# Mutating a minibinder against a putative phosphoglycerate mutase

The target was a putative phosphoglycerate mutase from Rhodospirillales.

Target sequence: MPMQLLRQTFYFLRHGETDWNRIGLVQGRVNMPLNGTGLAQARAARDLLRDAGIGTICTSPLDRAQLTADIIAAGLHVPVRVIDNLRECGFGAREGHPKGAWYDAWRNGTTPAGAERFPAFLERALDGLNEALSCPGPVLIVAHGGIYGAIERFAGIARRERIPNGVPLFHAPPPKPLLAWRRQQIAGFAAA

Starting binder sequence: MIDLITADIIIIFRFAGMSEKKLEKLLKRLLELIKNGDMEEFRKIAEEYKEKNKVIYDYLMLVVEAAPDIPPEELEKLKDKGYVDRHLEKFKK

Computed backbone of the complex, before any changes:
Amino acid sequence: MPMQLLRQTFYFLRHGETDWNRIGLVQGRVNMPLNGTGLAQARAARDLLRDAGIGTICTSPLDRAQLTADIIAAGLHVPVRVIDNLRECGFGAREGHPKGAWYDAWRNGTTPAGAERFPAFLERALDGLNEALSCPGPVLIVAHGGIYGAIERFAGIARRERIPNGVPLFHAPPPKPLLAWRRQQIAGFAAA
Amino acid sequence: MIDLITADIIIIFRFAGMSEKKLEKLLKRLLELIKNGDMEEFRKIAEEYKEKNKVIYDYLMLVVEAAPDIPPEELEKLKDKGYVDRHLEKFKK
Repeated sequence: MPMQLLRQTFYFLRHGETDWNRIGLVQGRVNMPLNGTGLAQARAARDLLRDAGIGTICTSPLDRAQLTADIIAAGLHVPVRVIDNLRECGFGAREGHPKGAWYDAWRNGTTPAGAERFPAFLERALDGLNEALSCPGPVLIVAHGGIYGAIERFAGIARRERIPNGVPLFHAPPPKPLLAWRRQQIAGFAAA
Repeated sequence: MIDLITADIIIIFRFAGMSEKKLEKLLKRLLELIKNGDMEEFRKIAEEYKEKNKVIYDYLMLVVEAAPDIPPEELEKLKDKGYVDRHLEKFKK
């Protein structure tokens, strides 16, 4: 059976920037904190989402995601739920190193030492995403680049090489099953 | 503006594990400094966190940078003696 996202509209937000994002290092399970830019991004995302009608915020347990979600929630006055399966992929020996050819190799079945296998990551990411999508909506999901890669795959959306930190992306289910989901970036969060 | 700055301080300090008693005392002090425009003293407090908690330090420095742009009408909210207690009650309990 092909695994599918539950059919509910949602916003996705990659957590605010950390110092390892700024210098291009893979974080995985390393619990890097938000940097000053990341804090500003969380505040800006809060402003952008003010009128989005969000009913529930669901977040990864990692500090960078939880703090981003908590900052946004203060302006929206909605519940925040921590969902363990929304945490970033464990990249084991590659944590603290740049992306490279190993990343595509990982997606094709060559698992770095200590990393999650790609199929196992997809399966638990879908479980976490569907736990979030079962909440009263529209749902805001605050998580990571790897989790967004899983969203793209299950939603049938073209792979984006890099999503920016702190920029909300709206998603709506297609009118019929098996068609691609619609994605829309929320305007006004341009880096000048 | 000042209401969201207050909320952010509460959220970040609780996230850092600060006791409620210490949070209340520090929040009152920080907001008093903002109200009076004493950002030199505010910065000195922020610097105490540079090595202790970078997230607190980074956020307080964002406040230092924003403070000149806080409208006077927002600062008037800080004259209300119940302001801090209401915000502590409102955000996360």

All structures and binding effects described here were predicted by computation rather than measured.

## Round 1: lysine 90 to threonine

Lys90, in the binder's sixth helix, only grazed the target's His77. Compared with the starting design, the threonine variant was probably the weaker binder.

Thr90 made no lasting contact, although the binder's Tyr59 now rested against the target's Arg43. Losing so slight a touch did not readily explain the result; threonine's poorer fit to helices may have contributed. The starting design remained the current lead.

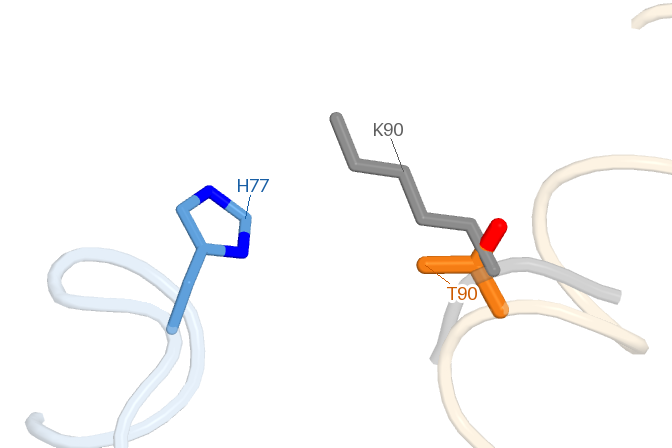
Lysine 90 to threonine near His77, with the old side chain gray, the new one orange and target residues blue. Each close-up shows one of several predicted models, with close polar atoms joined by dashes; a bond that most other predictions lack is treated as absent in the text.

## Round 2: lysine 54 to tyrosine

Lys54, in the binder's fourth helix, had no persistent contact with the target. On this prediction, tyrosine would make binding much weaker.

The variant could not be placed reliably on the target and was dropped. Lysine may have helped indirectly, perhaps through its charge or flexibility, but the contacts offered no explanation.

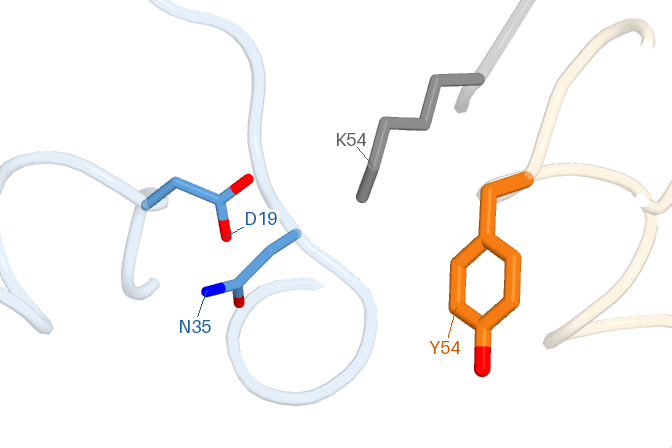
Lysine 54 to tyrosine, with the target's Asp19 and Asn35.

## Round 3: leucine 4 to phenylalanine

Leu4, in the binder's first helix, lay against the target's Arg46. With phenylalanine there, the interface was expected to become weaker.

Phe4 kept that contact and also reached the target's Gly75. Elsewhere, the binder's Tyr59 met the target's Leu39 and Arg43, and its Lys93 formed a salt bridge with the target's Asp70. Added contacts thus did not guarantee a better design, and the rigid ring may have fitted less comfortably than leucine, which was retained.

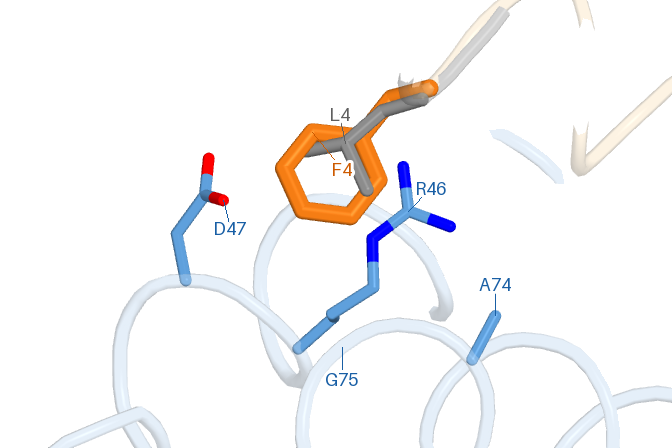
Leucine 4 to phenylalanine, with the target's Arg46, Asp47, Ala74 and Gly75.

## Round 4: lysine 54 to proline

This mutation returned to the binder's Lys54, which held no target residue steadily. Proline was predicted to disfavor binding.

Pro54 made no stable contact either. Proline can disturb a helix, but since tyrosine had also fared poorly, a shared cause may have been the loss of the flexible, charged lysine. The current lead was unchanged.

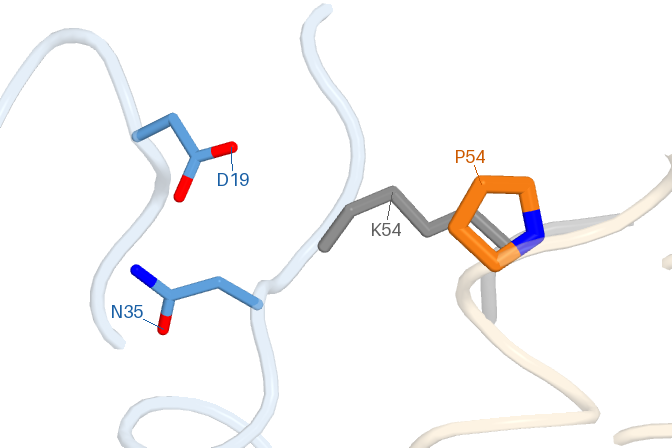
Lysine 54 to proline, with the target's Asp19 and Asn35.

## Round 5: alanine 7 to glycine

Ala7, in the binder's first helix, just brushed the target's Ala74. Against the current lead, the glycine variant was probably a far weaker binder.

No dependable bound arrangement emerged. Glycine removes a methyl group and makes the backbone more flexible, so it may have loosened a helix that carried much of the interface. Alanine stayed.

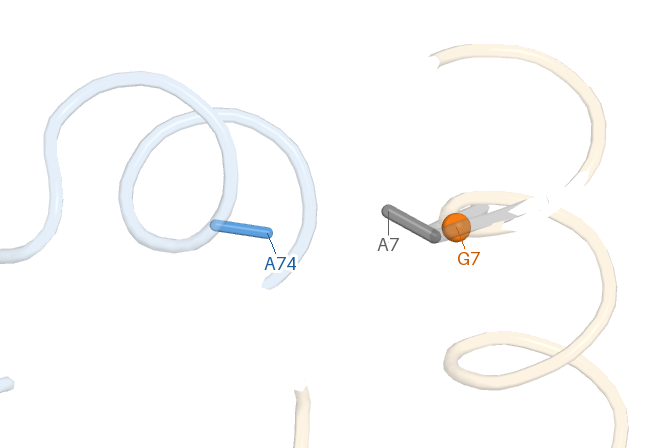
Alanine 7 to glycine, with the target's Ala74.

## Round 6: leucine 4 to tryptophan

The binder's Leu4, resting on the target's Arg46, was next replaced with the largest aromatic residue. The prediction was that tryptophan would make binding much weaker.

The model gave no trustworthy complex. Taken with phenylalanine, this suggested a site with limited room, where a larger ring cost more. The mutation was discarded.

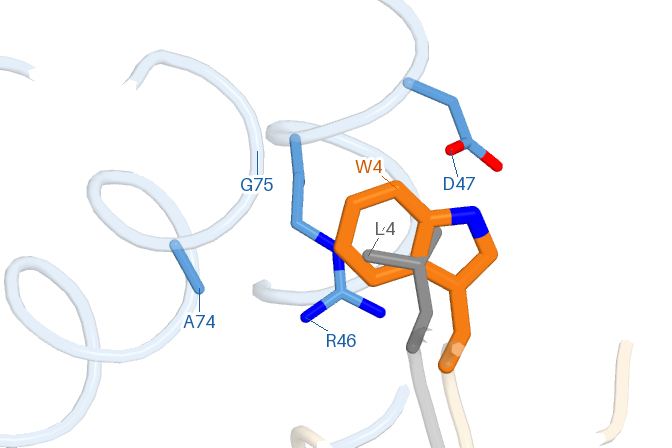
Leucine 4 to tryptophan, with the target's Arg46, Asp47, Ala74 and Gly75.

## Round 7: isoleucine 9 to methionine

Ile9 sat in the binder's first helix without a sustained target contact. Under the change to methionine, the modelled interface became stronger.

Met9 did not engage the target either, but the binder's Tyr59 settled against the target's Arg43. That contact had also appeared in less favorable variants, so it was not a sufficient explanation. Methionine, flexible and well suited to helices, may have improved the binder's own packing. This variant became the current lead.

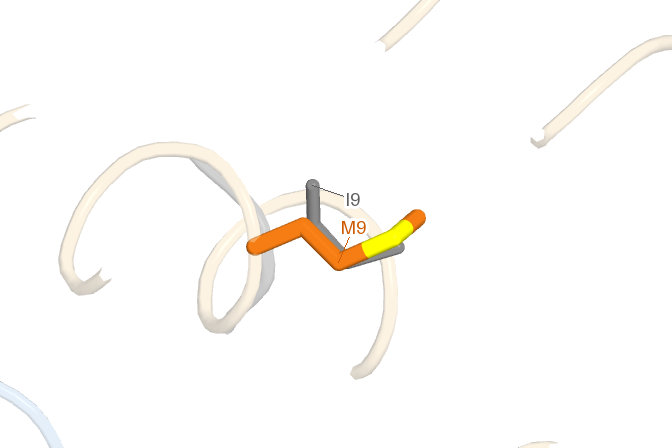
Isoleucine 9 to methionine, with no target residue close enough to be drawn.

## Round 8: tyrosine 59 to glutamate

Tyr59, in the binder's fourth helix, now leaned on the target's Arg43. Glutamate at this position was computed to disfavor binding.

Glu59 formed a salt bridge with Arg43. The binder's Asp8 also packed against that arginine, its Ile12 met the target's Leu67, and its Val55 shifted from the target's Leu39 to Pro33. The charge pair apparently did not repay the loss of the broad aromatic surface, and tyrosine was kept.

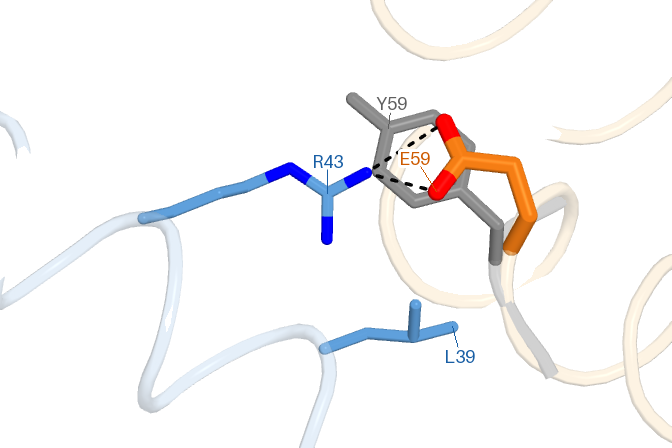
Tyrosine 59 to glutamate, with the target's Leu39 and Arg43.

## Round 9: leucine 4 to aspartate

Here the binder's Leu4, in contact with the target's Arg46, gave way to a short acidic residue. Relative to the current lead, this variant was probably the weaker binder.

Asp4 still touched Arg46 and formed a salt bridge with the target's Arg50, but it also lay near the target's negatively charged Asp47. Repulsion and lost hydrophobic surface plausibly outweighed the new pairing. Leucine, nonpolar and moderate in size, was again retained.

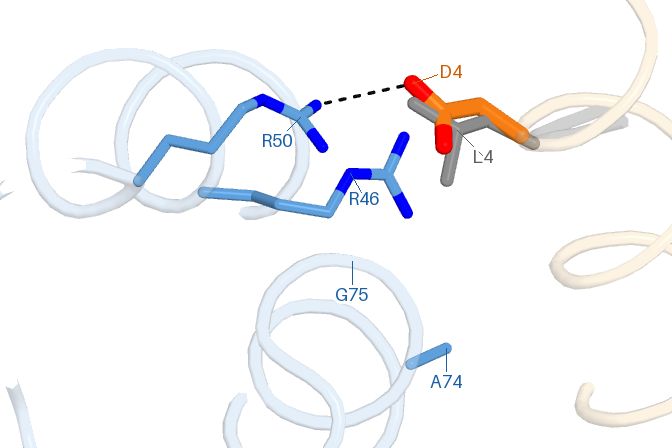
Leucine 4 to aspartate, with the target's Arg46, Arg50, Ala74 and Gly75.

## Round 10: isoleucine 11 to methionine

Ile11, in the binder's first helix, pressed against the target's Asp70. According to the prediction, methionine would make binding much weaker.

The variant had no reliable position on the target and was set aside. The exchange that had helped at position 9 here altered a direct contact, which may have depended on isoleucine's compact, branched shape.

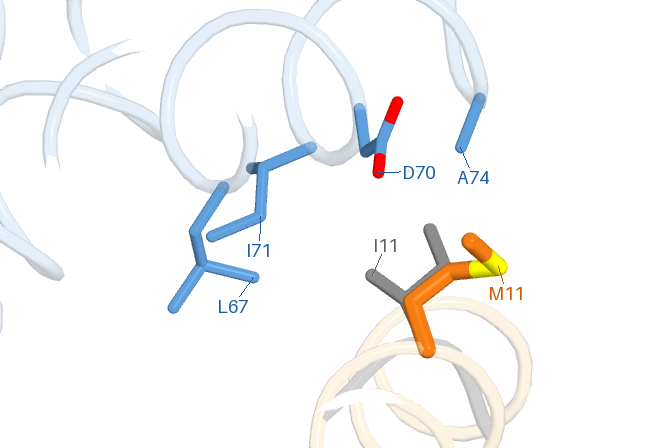
Isoleucine 11 to methionine, laid onto the earlier design's pose, with the target's Leu67, Asp70, Ile71 and Ala74.

## Round 11: aspartate 8 to leucine

Asp8, in the binder's first helix, formed salt bridges with the target's Arg43 and Arg46. With leucine in its place, the interface was expected to become far weaker.

The bound arrangement could no longer be modelled with confidence. Leucine is similar in shape to aspartate but cannot pair with arginine, which suggested that the carboxylate anchored this helix. Aspartate was kept.

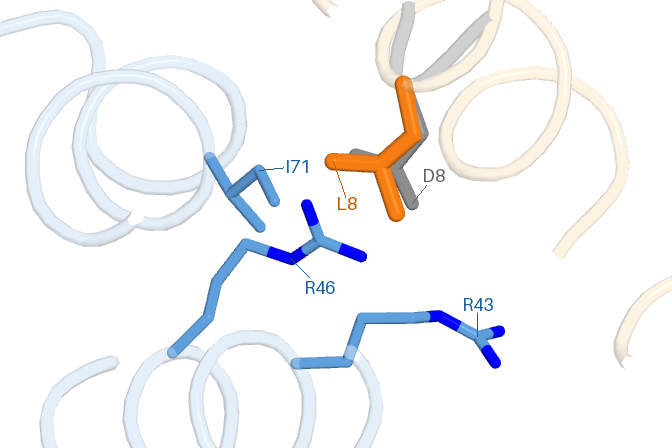
Aspartate 8 to leucine, laid onto the earlier design's pose, with the target's Arg43, Arg46 and Ile71.

## Round 12: phenylalanine 91 to isoleucine

Phe91, in the binder's sixth helix, rested on the target's Ala74. Isoleucine there was predicted to favor binding.

Ile91 had no lasting target contact, so the contacts did not account for the gain. Removing a bulky ring may have let the rest of the binder sit more comfortably. The variant, carrying Met9 and Ile91, became the current lead.

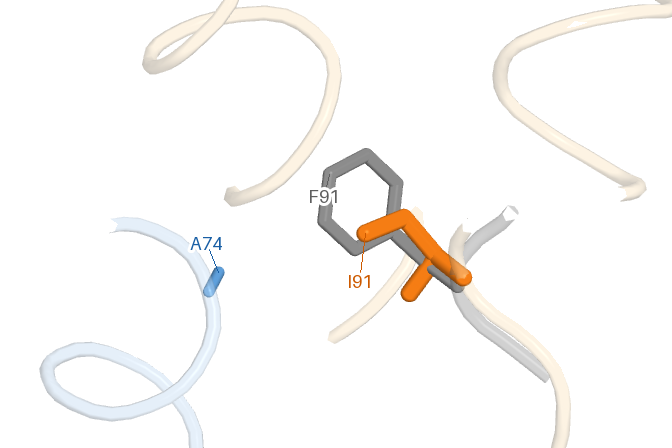
Phenylalanine 91 to isoleucine, with the target's Ala74.

## Round 13: alanine 66 to glutamate

Ala66, in the binder's fourth helix, made no regular contact with the target. Beside the current lead, the glutamate variant was probably a much stronger binder.

Glu66 formed a salt bridge with the target's Arg43. The longer polar side chain apparently spanned a gap that alanine could not, and unlike Glu59 it gave up no existing contact to do so. Glu66 joined Met9 and Ile91 in the current lead.

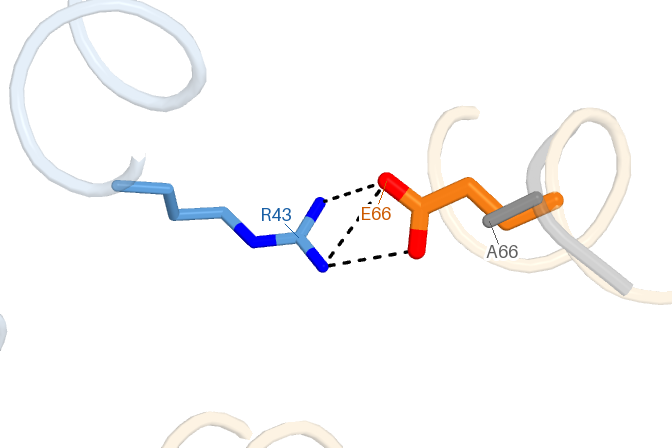
Alanine 66 to glutamate, with the target's Arg43.

## Round 14: glutamate 66 to glutamine

The binder's Glu66, paired with the target's Arg43, was exchanged for its neutral counterpart. On this prediction, glutamine would leave binding about the same.

Gln66 hydrogen-bonded to the same arginine. This implied that reach and a hydrogen-bond acceptor mattered more here than a full negative charge. With no clear gain, the current lead kept glutamate.

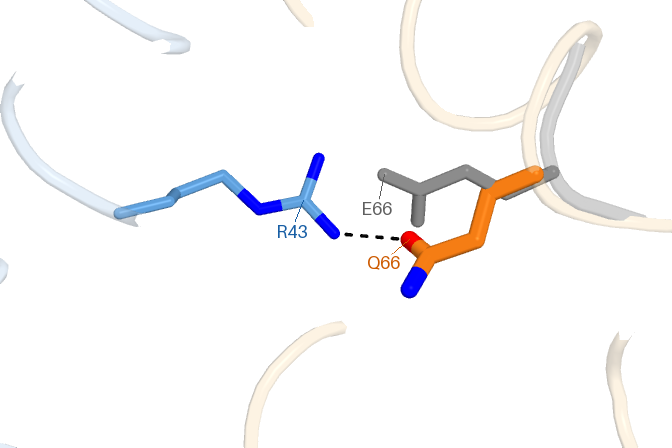
Glutamate 66 to glutamine, with the target's Arg43.

## Round 15: isoleucine 10 to valine

Ile10, in the binder's first helix, had no enduring contact with the target. With valine, the modelled interface became neither appreciably stronger nor weaker.

Val10 likewise stayed clear of the target. Trimming one carbon while preserving a branched, nonpolar side chain seemed to matter little here, and isoleucine remained.

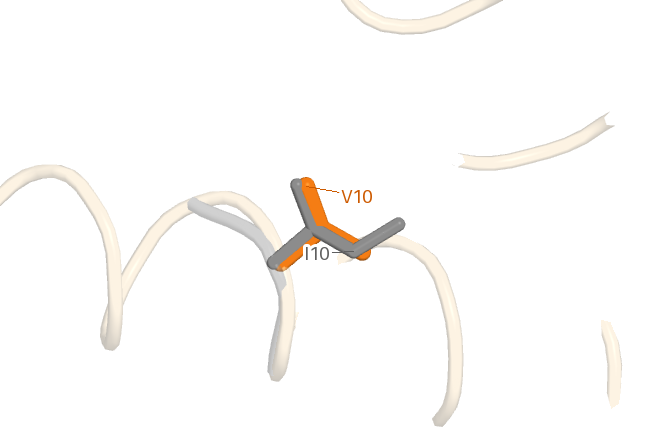
Isoleucine 10 to valine, with no target residue close enough to be drawn.

## Round 16: tyrosine 59 to aspartate

The binder's Tyr59 still lay against the target's Arg43. Aspartate in its place was predicted to disfavor binding strongly.

Asp59 formed a salt bridge with Arg43, and the binder's Asp8 and Leu62 packed against that arginine. As with Glu59, the binder's Val55 left the target's Leu39 for Pro33. Both acids therefore seemed poor substitutes for the ring. The larger penalty may have reflected aspartate's shorter reach or charge crowding now that the binder carried Glu66. Tyrosine stayed.

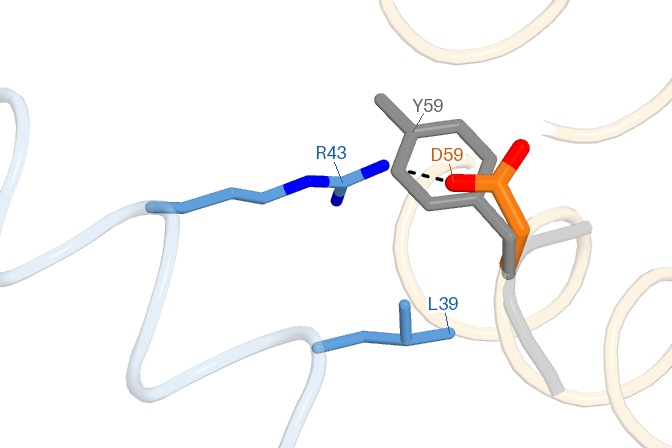
Tyrosine 59 to aspartate, with the target's Leu39 and Arg43.

## The resulting design

The best design combined isoleucine 9 to methionine, phenylalanine 91 to isoleucine and alanine 66 to glutamate. It was predicted to bind far better than the starting design, and its interface was modelled with confidence.

Final binder sequence: MIDLITADMIIIFRFAGMSEKKLEKLLKRLLELIKNGDMEEFRKIAEEYKEKNKVIYDYLMLVVEEAPDIPPEELEKLKDKGYVDRHLEKIKK

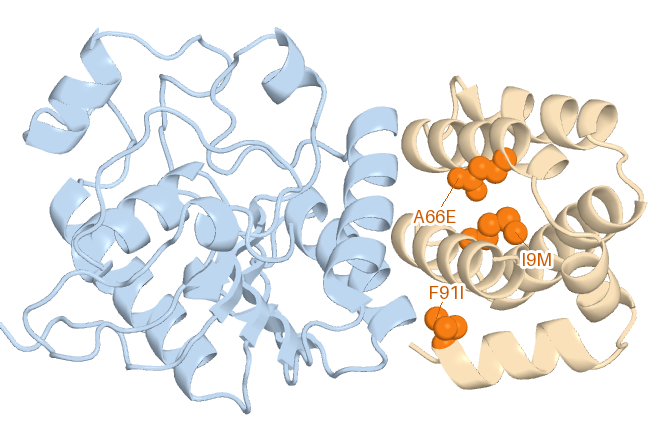
The whole final complex, with the target pale blue, the binder pale orange and the side chains that differ from the start as orange spheres.

## What this target wants from a binder

The predictions favored a binder whose first and fourth helices surrounded the target's Arg43 with complementary side chains: an acid at position 8 that also reached Arg46, an aromatic ring at 59, and a long hydrogen-bond acceptor, glutamate or glutamine, at 66.

Close packing supported this center. In the first helix, the models preferred leucine at 4 against the target's Arg46, alanine at 7, and branched isoleucine at 11 against the target's Asp70. The binder's Phe15 covered the target's Asp63 and Leu67. In the fourth helix, Val55 and Leu62 met the target's Leu39, Leu62 also touched its Ala40, and Asp58 hydrogen-bonded to the backbone of its Gly36. Positions 15, 55, 58 and 62 were never varied, so their preferences remained untested. Away from direct contact, the predictions favored Met9, Lys54, Lys90 and Ile91.

They argued against aromatic rings or aspartate at 4, glycine at 7, leucine in place of the acid at 8, methionine at 11 and acids at 59. A new salt bridge was favored where it filled an unused position, and disfavored where it replaced a side chain that already packed against the target.